# Shaping a nanobody to the acidic loops of mannose-6-phosphate isomerase

A surface rich in carboxylates is difficult to bind, because each buried charge gives up water and needs a polar partner in return. The site on bacterial mannose-6-phosphate isomerase considered here posed this problem, being made largely of acidic loops beside a short stretch of helix.

Target sequence: MKEKMKKSNFNEDIVKLAQKNDYFRRVLLTTELSQLVVMSIQPGEDIGEETHDGIDQILSIVSGAGAAMIEGVTSPVKAGSVVVVPAGTRHNFVNTGKEPLKLYTVYAPPDHKDDTVHRTKADALTDPNEQHEE

Starting nanobody: QVQLVESGGGLVQAGGSLRLSCAASGYVSSINVAGWFRQAPGKEREGVAAMYVSNDEPLYADSVKGRFTISRDKGKNTVYLQMDSLKPEDTATYYCAARLDSRDRRRAWQWGQGTQVTVSS

A model of the two together, with the target as the first chain:
Amino acid sequence: MKEKMKKSNFNEDIVKLAQKNDYFRRVLLTTELSQLVVMSIQPGEDIGEETHDGIDQILSIVSGAGAAMIEGVTSPVKAGSVVVVPAGTRHNFVNTGKEPLKLYTVYAPPDHKDDTVHRTKADALTDPNEQHEE
Amino acid sequence: QVQLVESGGGLVQAGGSLRLSCAASGYVSSINVAGWFRQAPGKEREGVAAMYVSNDEPLYADSVKGRFTISRDKGKNTVYLQMDSLKPEDTATYYCAARLDSRDRRRAWQWGQGTQVTVSS
Repeated sequence: MKEKMKKSNFNEDIVKLAQKNDYFRRVLLTTELSQLVVMSIQPGEDIGEETHDGIDQILSIVSGAGAAMIEGVTSPVKAGSVVVVPAGTRHNFVNTGKEPLKLYTVYAPPDHKDDTVHRTKADALTDPNEQHEE
Repeated sequence: QVQLVESGGGLVQAGGSLRLSCAASGYVSSINVAGWFRQAPGKEREGVAAMYVSNDEPLYADSVKGRFTISRDKGKNTVYLQMDSLKPEDTATYYCAARLDSRDRRRAWQWGQGTQVTVSS
């Protein structure tokens, strides 16, 4: 049984954490039922098209400009945008601006291994063990 | 299920070239990322090159940039790794790998059996 008091102590300024983060992906916190991640996407880069069976994703844009691609429908995103990706939904997020796209995202349940850090998209695609184990 | 079979490994002198091939069969339409990994004795498996199947975008580990090229033949379901300017440090077992669409999250990467590359000085 995990110690719940340690998880309730996370109280941070997520906007500052996302803005300070320069890594493509950095897992900040993993609980039994959710995972908080910050990302920084370079201009012209995307997260990569995927589908998360059994996992909802909530993605909030902190700064920059981009596009959400949800089941083939493209919509713009900007600072303050939130996108909800229900489980099983094909999706991607693209930086359409000239500045890094800074965001935080919550997976429910967790998607990545705890403490995962990918400095670049190349690191993420060459990580043999990046999926969260149950 | 996806099955991956590597070929093209062998012994080569430093400065030489090899081209590895990986034939994919089975549910190949579920592949999201194709890649190459390697593992030297006593070391952990490390990524070498990868590409998104949807747009053929290649990504490389820093240690091989400019020397290795990942490519594929869509009609043959085959992924290649062209290895030029080989160094003794490139000696390893090379594995073809496929990352499937996230519908089967517990088995993100599927692996081939590997092909040995030995670079002599």

All structures and binding effects were computed, and none was measured. Residues are numbered sequentially along each chain, without an antibody numbering scheme. Each variant was made from the best nanobody so far, called the parent.

## Glu57→Leu

The Glu57→Leu variant was predicted to be a weaker binder than its parent, the starting design. In CDR2, Glu57 had formed a salt bridge with target Lys121 while lying near the like charge of target Asp46. Leucine removed both attraction and repulsion, and the variant could not be placed reliably.

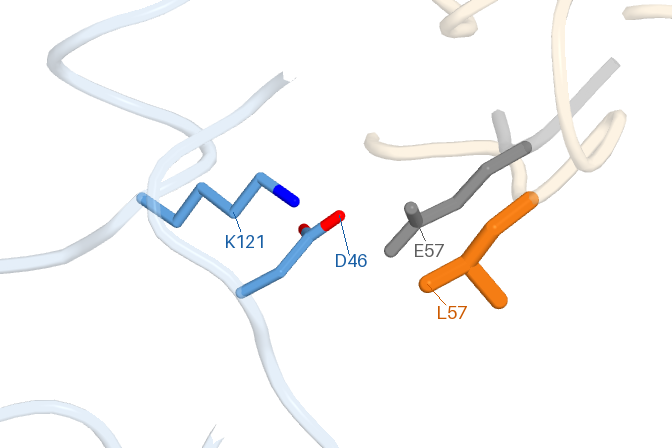
Glu57→Leu beside target Asp46 and Lys121, with the old side chain gray, the new one orange and target residues blue. Throughout, dashed lines are the polar contacts of just the one model drawn; the description keeps to bonds found in a majority of the models.

## Arg103→Met + Ala108→Pro

The predicted binding outlook for Arg103→Met + Ala108→Pro was negative. In CDR3, Arg103 had rested against target Asp53, and Ala108 had grazed target Gln131. No dependable complex emerged, and the lost charge could not be separated from proline's backbone constraint.

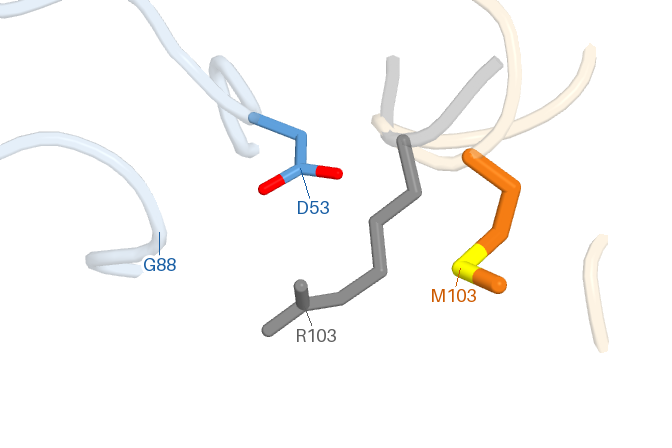
Arg103→Met with target Asp53 and Gly88.

## Leu59→Glu + Trp109→His

The Leu59→Glu + Trp109→His mutations compromised predicted affinity. Leu59 in CDR2 had covered Lys121, Ala122 and Leu125 of the target helix, while Trp109 in CDR3 had met target Pro128 and hydrogen-bonded to the target Asp127 backbone. The new arrangement was uncertain, but either mutation plausibly sacrificed nonpolar packing.

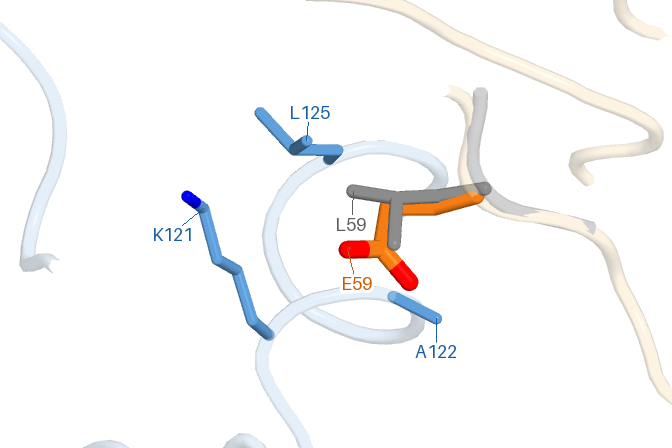
Leu59→Glu with target Lys121, Ala122 and Leu125.

## Ala50→Asp + Arg103→His

Binding was modelled for Ala50→Asp + Arg103→His, which hurt it. Ala50 in CDR2 had sat against target Leu125, and Arg103 against target Asp53. No reliable pose resulted. A carboxylate would suit a leucine neighbour poorly, although the histidine may have contributed too.

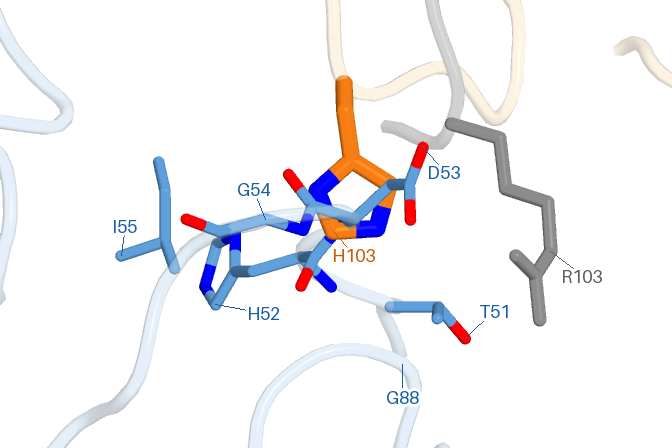
Arg103→His laid onto the parent's pose, near target Thr51, His52 and Asp53.

## Tyr52→Glu + Arg99→Leu

With Tyr52→Glu + Arg99→Leu, computed binding fell relative to the parent. Tyr52 in CDR2 had hydrogen-bonded to the target Ile47 backbone and lain against target Gly48, Lys121 and Leu125. Arg99 in CDR3 had formed a salt bridge with target Glu130. The variant's position was unresolved, perhaps because it lost aromatic packing while becoming more negative against an acidic site.

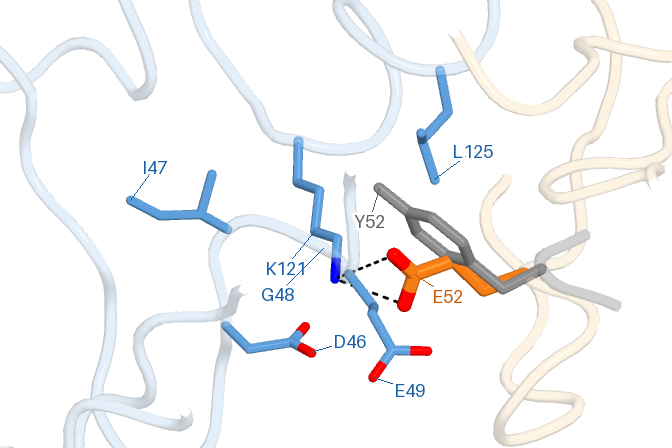
Tyr52→Glu with target Ile47, Gly48, Lys121 and Leu125.

## Ala50→Arg

The Ala50→Arg variant was a weaker predicted binder than the parent. It had no convincing placement, which suggested that the space alanine occupied against target Leu125 could not accommodate a long, charged side chain.

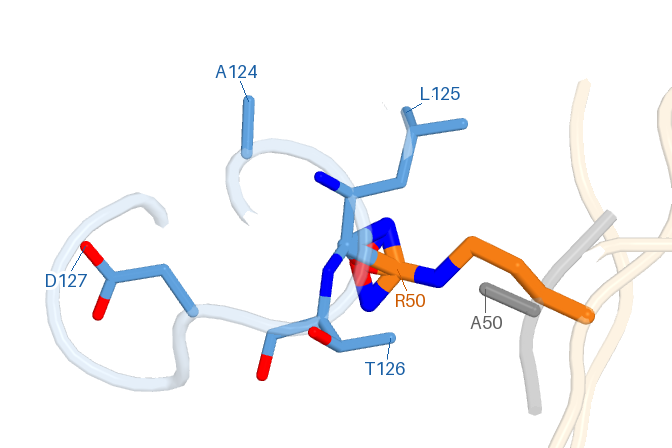
Ala50→Arg with target Ala124 through Asp127.

## Tyr52→Trp

For Tyr52→Trp, the computed outlook was unfavorable. Tryptophan kept an aromatic face but lacked tyrosine's hydroxyl, and no trustworthy pose was found. The larger ring may have fitted poorly among target Gly48, Lys121 and Leu125.

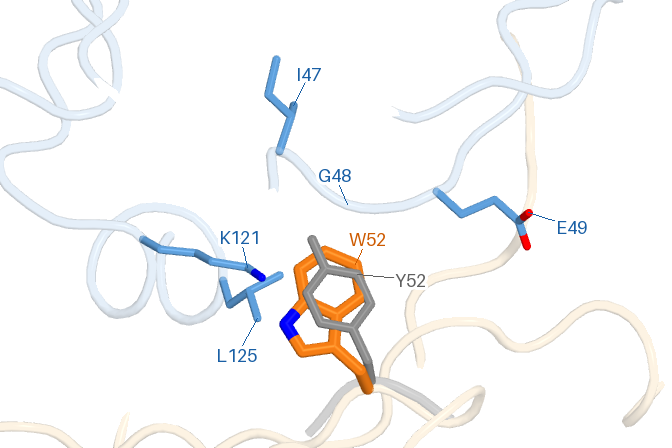
Tyr52→Trp laid onto the parent's pose, with target Ile47, Gly48, Lys121 and Leu125.

## Asn32→Lys

The Asn32→Lys mutation reduced expected affinity. Asn32 in CDR1 had hydrogen-bonded to the backbone of target Glu49, whereas lysine's contacts could not be assigned. A complementary charge apparently did not replace that short amide contact.

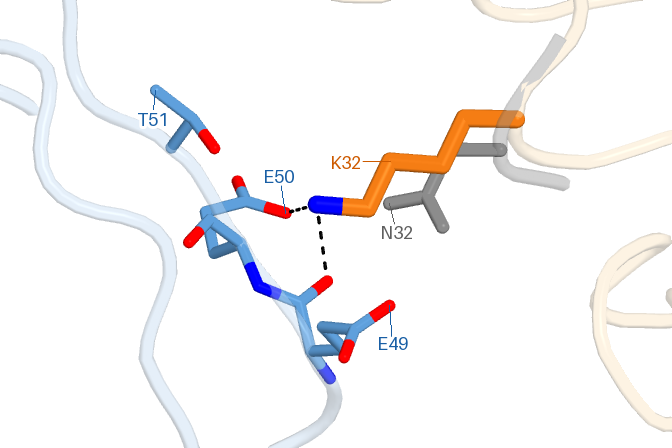
Asn32→Lys with target Glu49, Glu50 and Thr51.

## Arg99→His + Trp109→Asn

When Arg99→His + Trp109→Asn was evaluated, it harmed predicted binding. Both replacements shortened side chains that had reached the target, arginine at Glu130 and tryptophan at Asp127 and Pro128. The complex was poorly defined, and either loss could have been responsible.

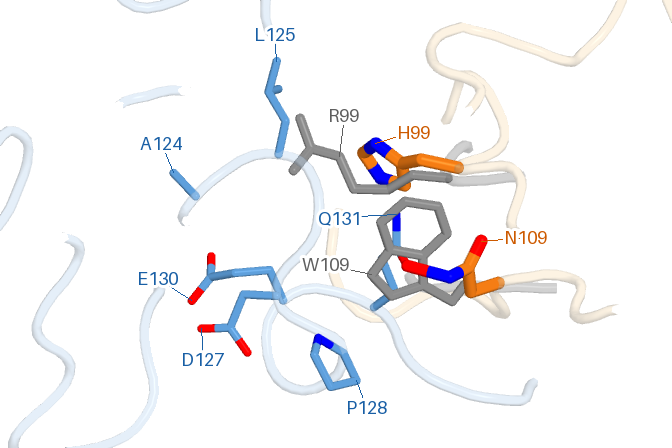
Arg99→His + Trp109→Asn with target Asp127, Pro128 and Glu130.

## Ser102→Gly + Asp104→Gly

With Ser102→Gly + Asp104→Gly, predicted binding rose above that of the starting design, and this variant became the parent. In CDR3, Ser102 had brushed target Asp53, and Asp104 had lacked a steady partner. Both glycines lightly touched target Asp53, with Gly102 also near target Thr51 and Gly104 near target His132, while binder Arg103 lost its packing. These sparse contacts explained little. Greater backbone freedom or removal of a negative charge may have helped.

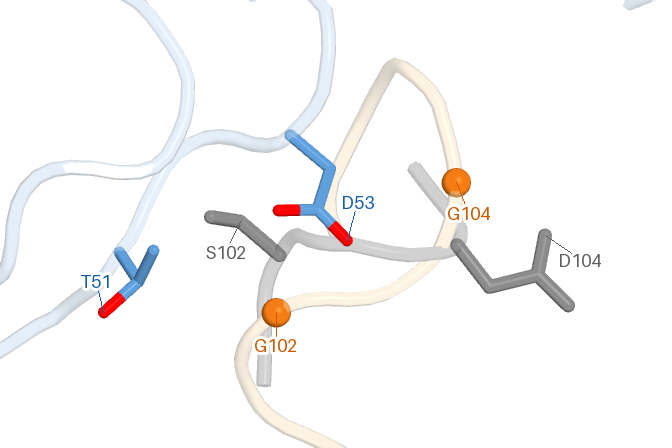
Ser102→Gly + Asp104→Gly near target Thr51 and Asp53, with the old binder laid onto the new pose.

## Gly102→Gln

The Gly102→Gln variant was predicted to be a far weaker binder than its new parent. Glycine had only skimmed target Thr51 and Asp53, yet glutamine left no credible pose. The loop probably needed either the clearance or the backbone angles that glycine allows.

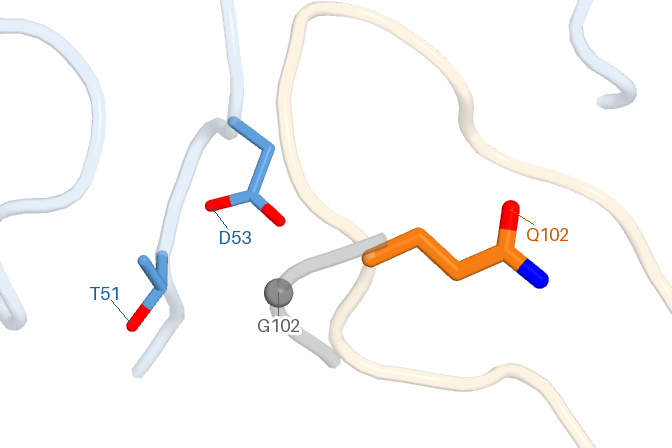
Gly102→Gln laid onto the parent's pose, with target Thr51 and Asp53.

## Asp101→Met + Arg105→Lys

The predicted outlook for Asp101→Met + Arg105→Lys was neutral, and the parent was retained. Asp101 in CDR3 had packed against target Thr51, hydrogen-bonded to its backbone and formed a salt bridge with target Arg90. Methionine instead lay along target Glu49, Glu50 and Thr51. Binder residue 105 exchanged packing on target Pro109 for a glancing contact with target Gln131, and binder Arg103 regained target Asp53. New packing may have offset the lost polar interactions.

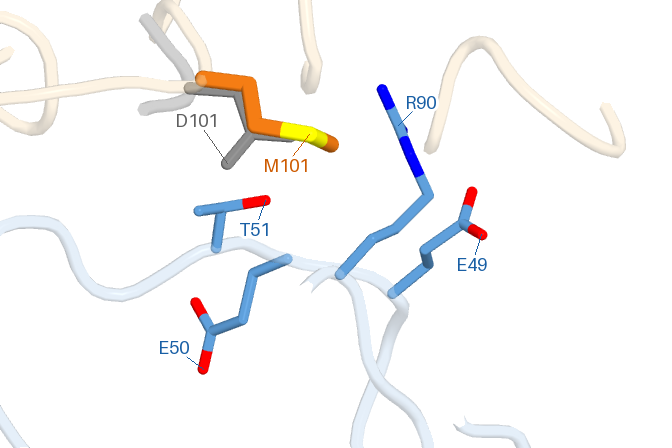
Asp101→Met with target Glu49, Glu50, Thr51 and Arg90.

## Asn32→Arg

The Asn32→Arg mutation compromised modelled affinity. The hydrogen bond to the target Glu49 backbone disappeared, and arginine found no lasting partner. Binder Gly102 gained a backbone hydrogen bond to target Asp53, which binder Arg103 also contacted, but these gains did not compensate. As with lysine, a long cation seemed a poor substitute for the amide.

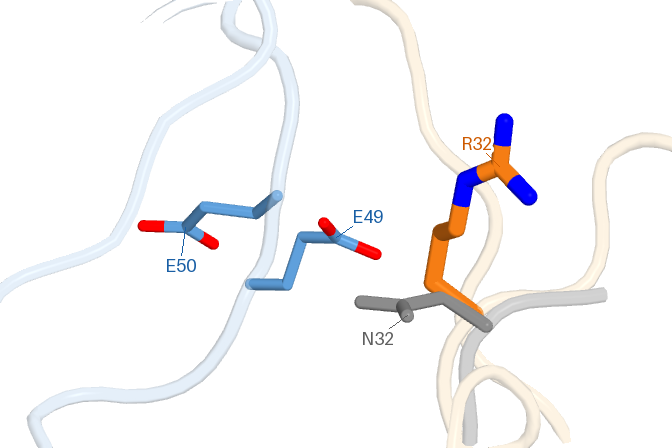
Asn32→Arg with target Glu49 and Glu50.

## Ala50→Gly

Binding was computed for Ala50→Gly, which weakened it. Alanine's packing against target Leu125 gave way to faint contacts with target Leu125 and Thr126. Together with the aspartate and arginine variants, this suggested a space suited to a methyl group.

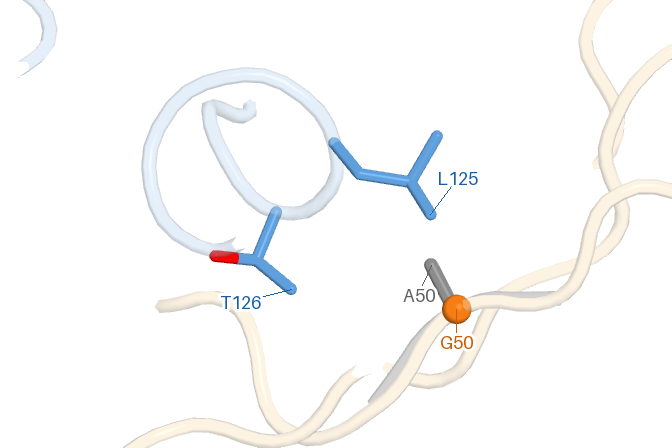
Ala50→Gly with target Leu125 and Thr126.

## Gly102→Ala

With Gly102→Ala, expected binding went down. Alanine kept a marginal contact with target Asp53 but lost the one with target Thr51. Even a methyl group was costly, though less so than glutamine, supporting a specific role for glycine here.

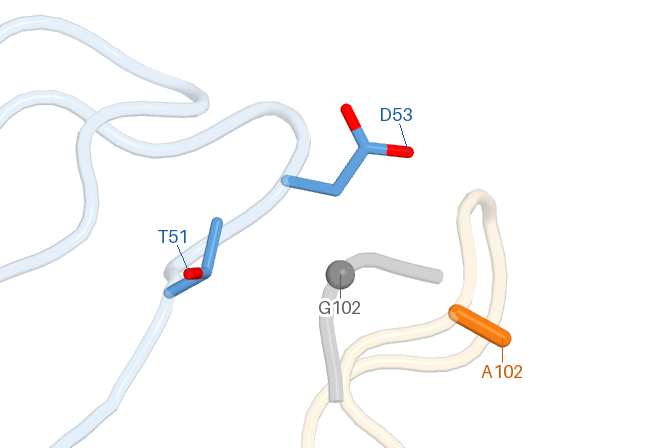
Gly102→Ala with target Thr51 and Asp53.

## Ser54→Tyr

The Ser54→Tyr variant was predicted to be a far stronger binder and became the parent. Ser54 in CDR2 had scarcely reached target Glu49. Tyrosine lay across target Gly48 and Glu49 and hydrogen-bonded to target Asp46. Its ring probably suited the exposed backbone at the glycine, while its hydroxyl offered the carboxylate a partner. Binder Arg107 also gained packing against target His112, Glu130 and Gln131, so part of the benefit may have arisen in CDR3.

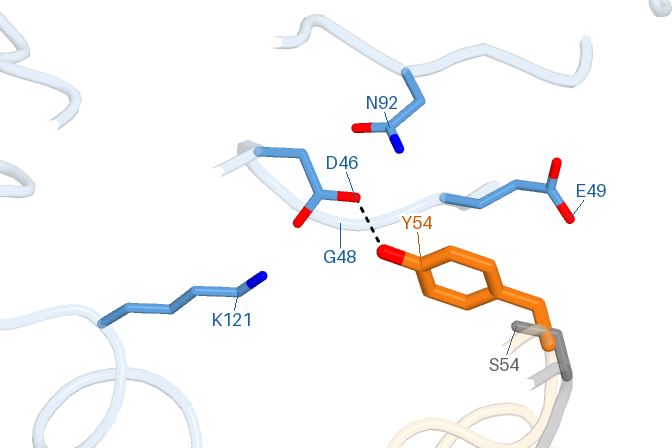
Ser54→Tyr with target Asp46, Gly48 and Glu49.

## Arg105→Val

The computed outlook for Arg105→Val was positive, and the mutation was carried forward. Arg105 had no persistent contact in this parent, and valine only grazed target Asp53. Elsewhere, binder Arg99 moved its salt bridge from target Glu130 to target Glu50, which also gained a hydrogen bond from binder Tyr52, and the binder Gly104 backbone bonded to target Asp53. A backbone hydrogen bond between binder Gly47 and target Thr126 was lost, as was the packing of binder Asp101 on target Glu50. Valine thus seemed to act indirectly, perhaps by reshaping CDR3.

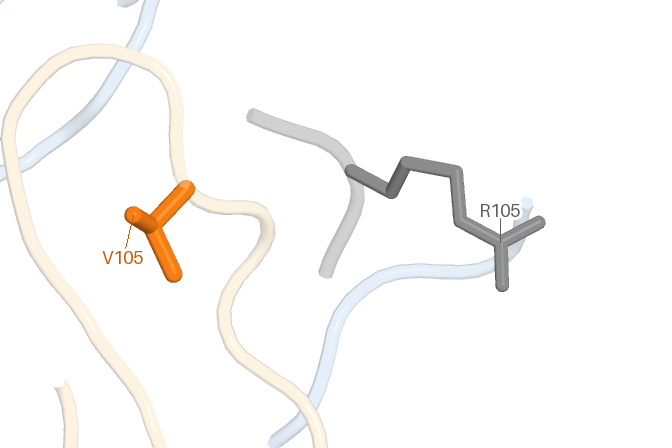
Arg105→Val, with the old binder laid onto the new pose and no target residue near enough to draw.

## Glu57→Asp

The Glu57→Asp mutation left predicted affinity about the same and was not adopted. The shorter side chain lost both the salt bridge to target Lys121 and the close approach to target Asp46, while binder Tyr52 gained packing on target Glu50. The salt bridge therefore appeared dispensable in this parent, and leucine's earlier penalty may have reflected its nonpolar character.

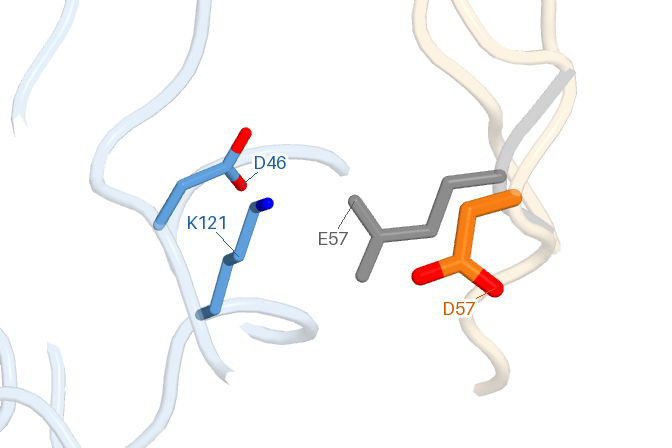
Glu57→Asp with target Asp46 and Lys121.

## Ser54→Tyr + Ser102→Gly + Asp104→Gly + Arg105→Val

The best design carried these four mutations. It was predicted to bind far better than the starting nanobody, with a confidently modelled interface.

Final sequence: QVQLVESGGGLVQAGGSLRLSCAASGYVSSINVAGWFRQAPGKEREGVAAMYVYNDEPLYADSVKGRFTISRDKGKNTVYLQMDSLKPEDTATYYCAARLDGRGVRRAWQWGQGTQVTVSS

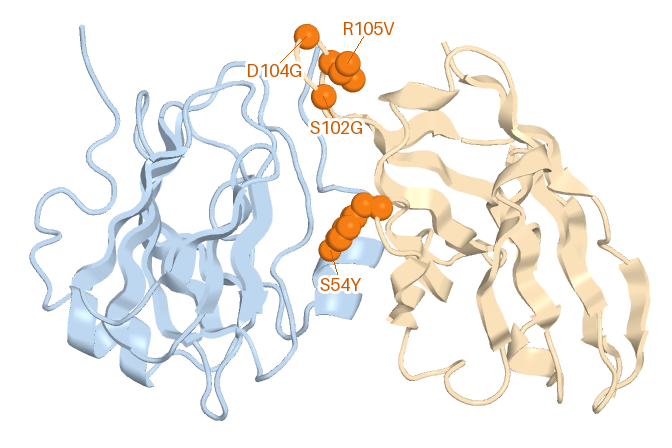
The whole final complex, with the target pale blue, the binder pale orange and the mutated side chains as orange spheres.

The predictions favored nonpolar packing on the target helix and the stretch that follows it. Binder Val33, Ala50, Tyr52 and Leu59 surrounded target Leu125, while binder Phe37, Trp109 and Trp111 met target Pro128. Along the acidic loop beginning at target Asp46, they favored binder tyrosines at 52 and 54 and a short amide at 32, with Arg99 pairing with target Glu50. Binder Arg106 lay along the target's C-terminal tail, and binder Arg107 formed salt bridges with target Asp111 and Glu130, although neither arginine was varied.

Within CDR3, the predictions preferred glycine at 102, accompanied by glycine at 104, and valine over arginine at 105. Either acidic residue was tolerated at 57. They argued against leucine at 57, a side chain at 102, charge or loss of the methyl group at 50, tryptophan at 52 and long cations at 32. On this acidic surface, positive charge appeared useful only where it could reach a partner.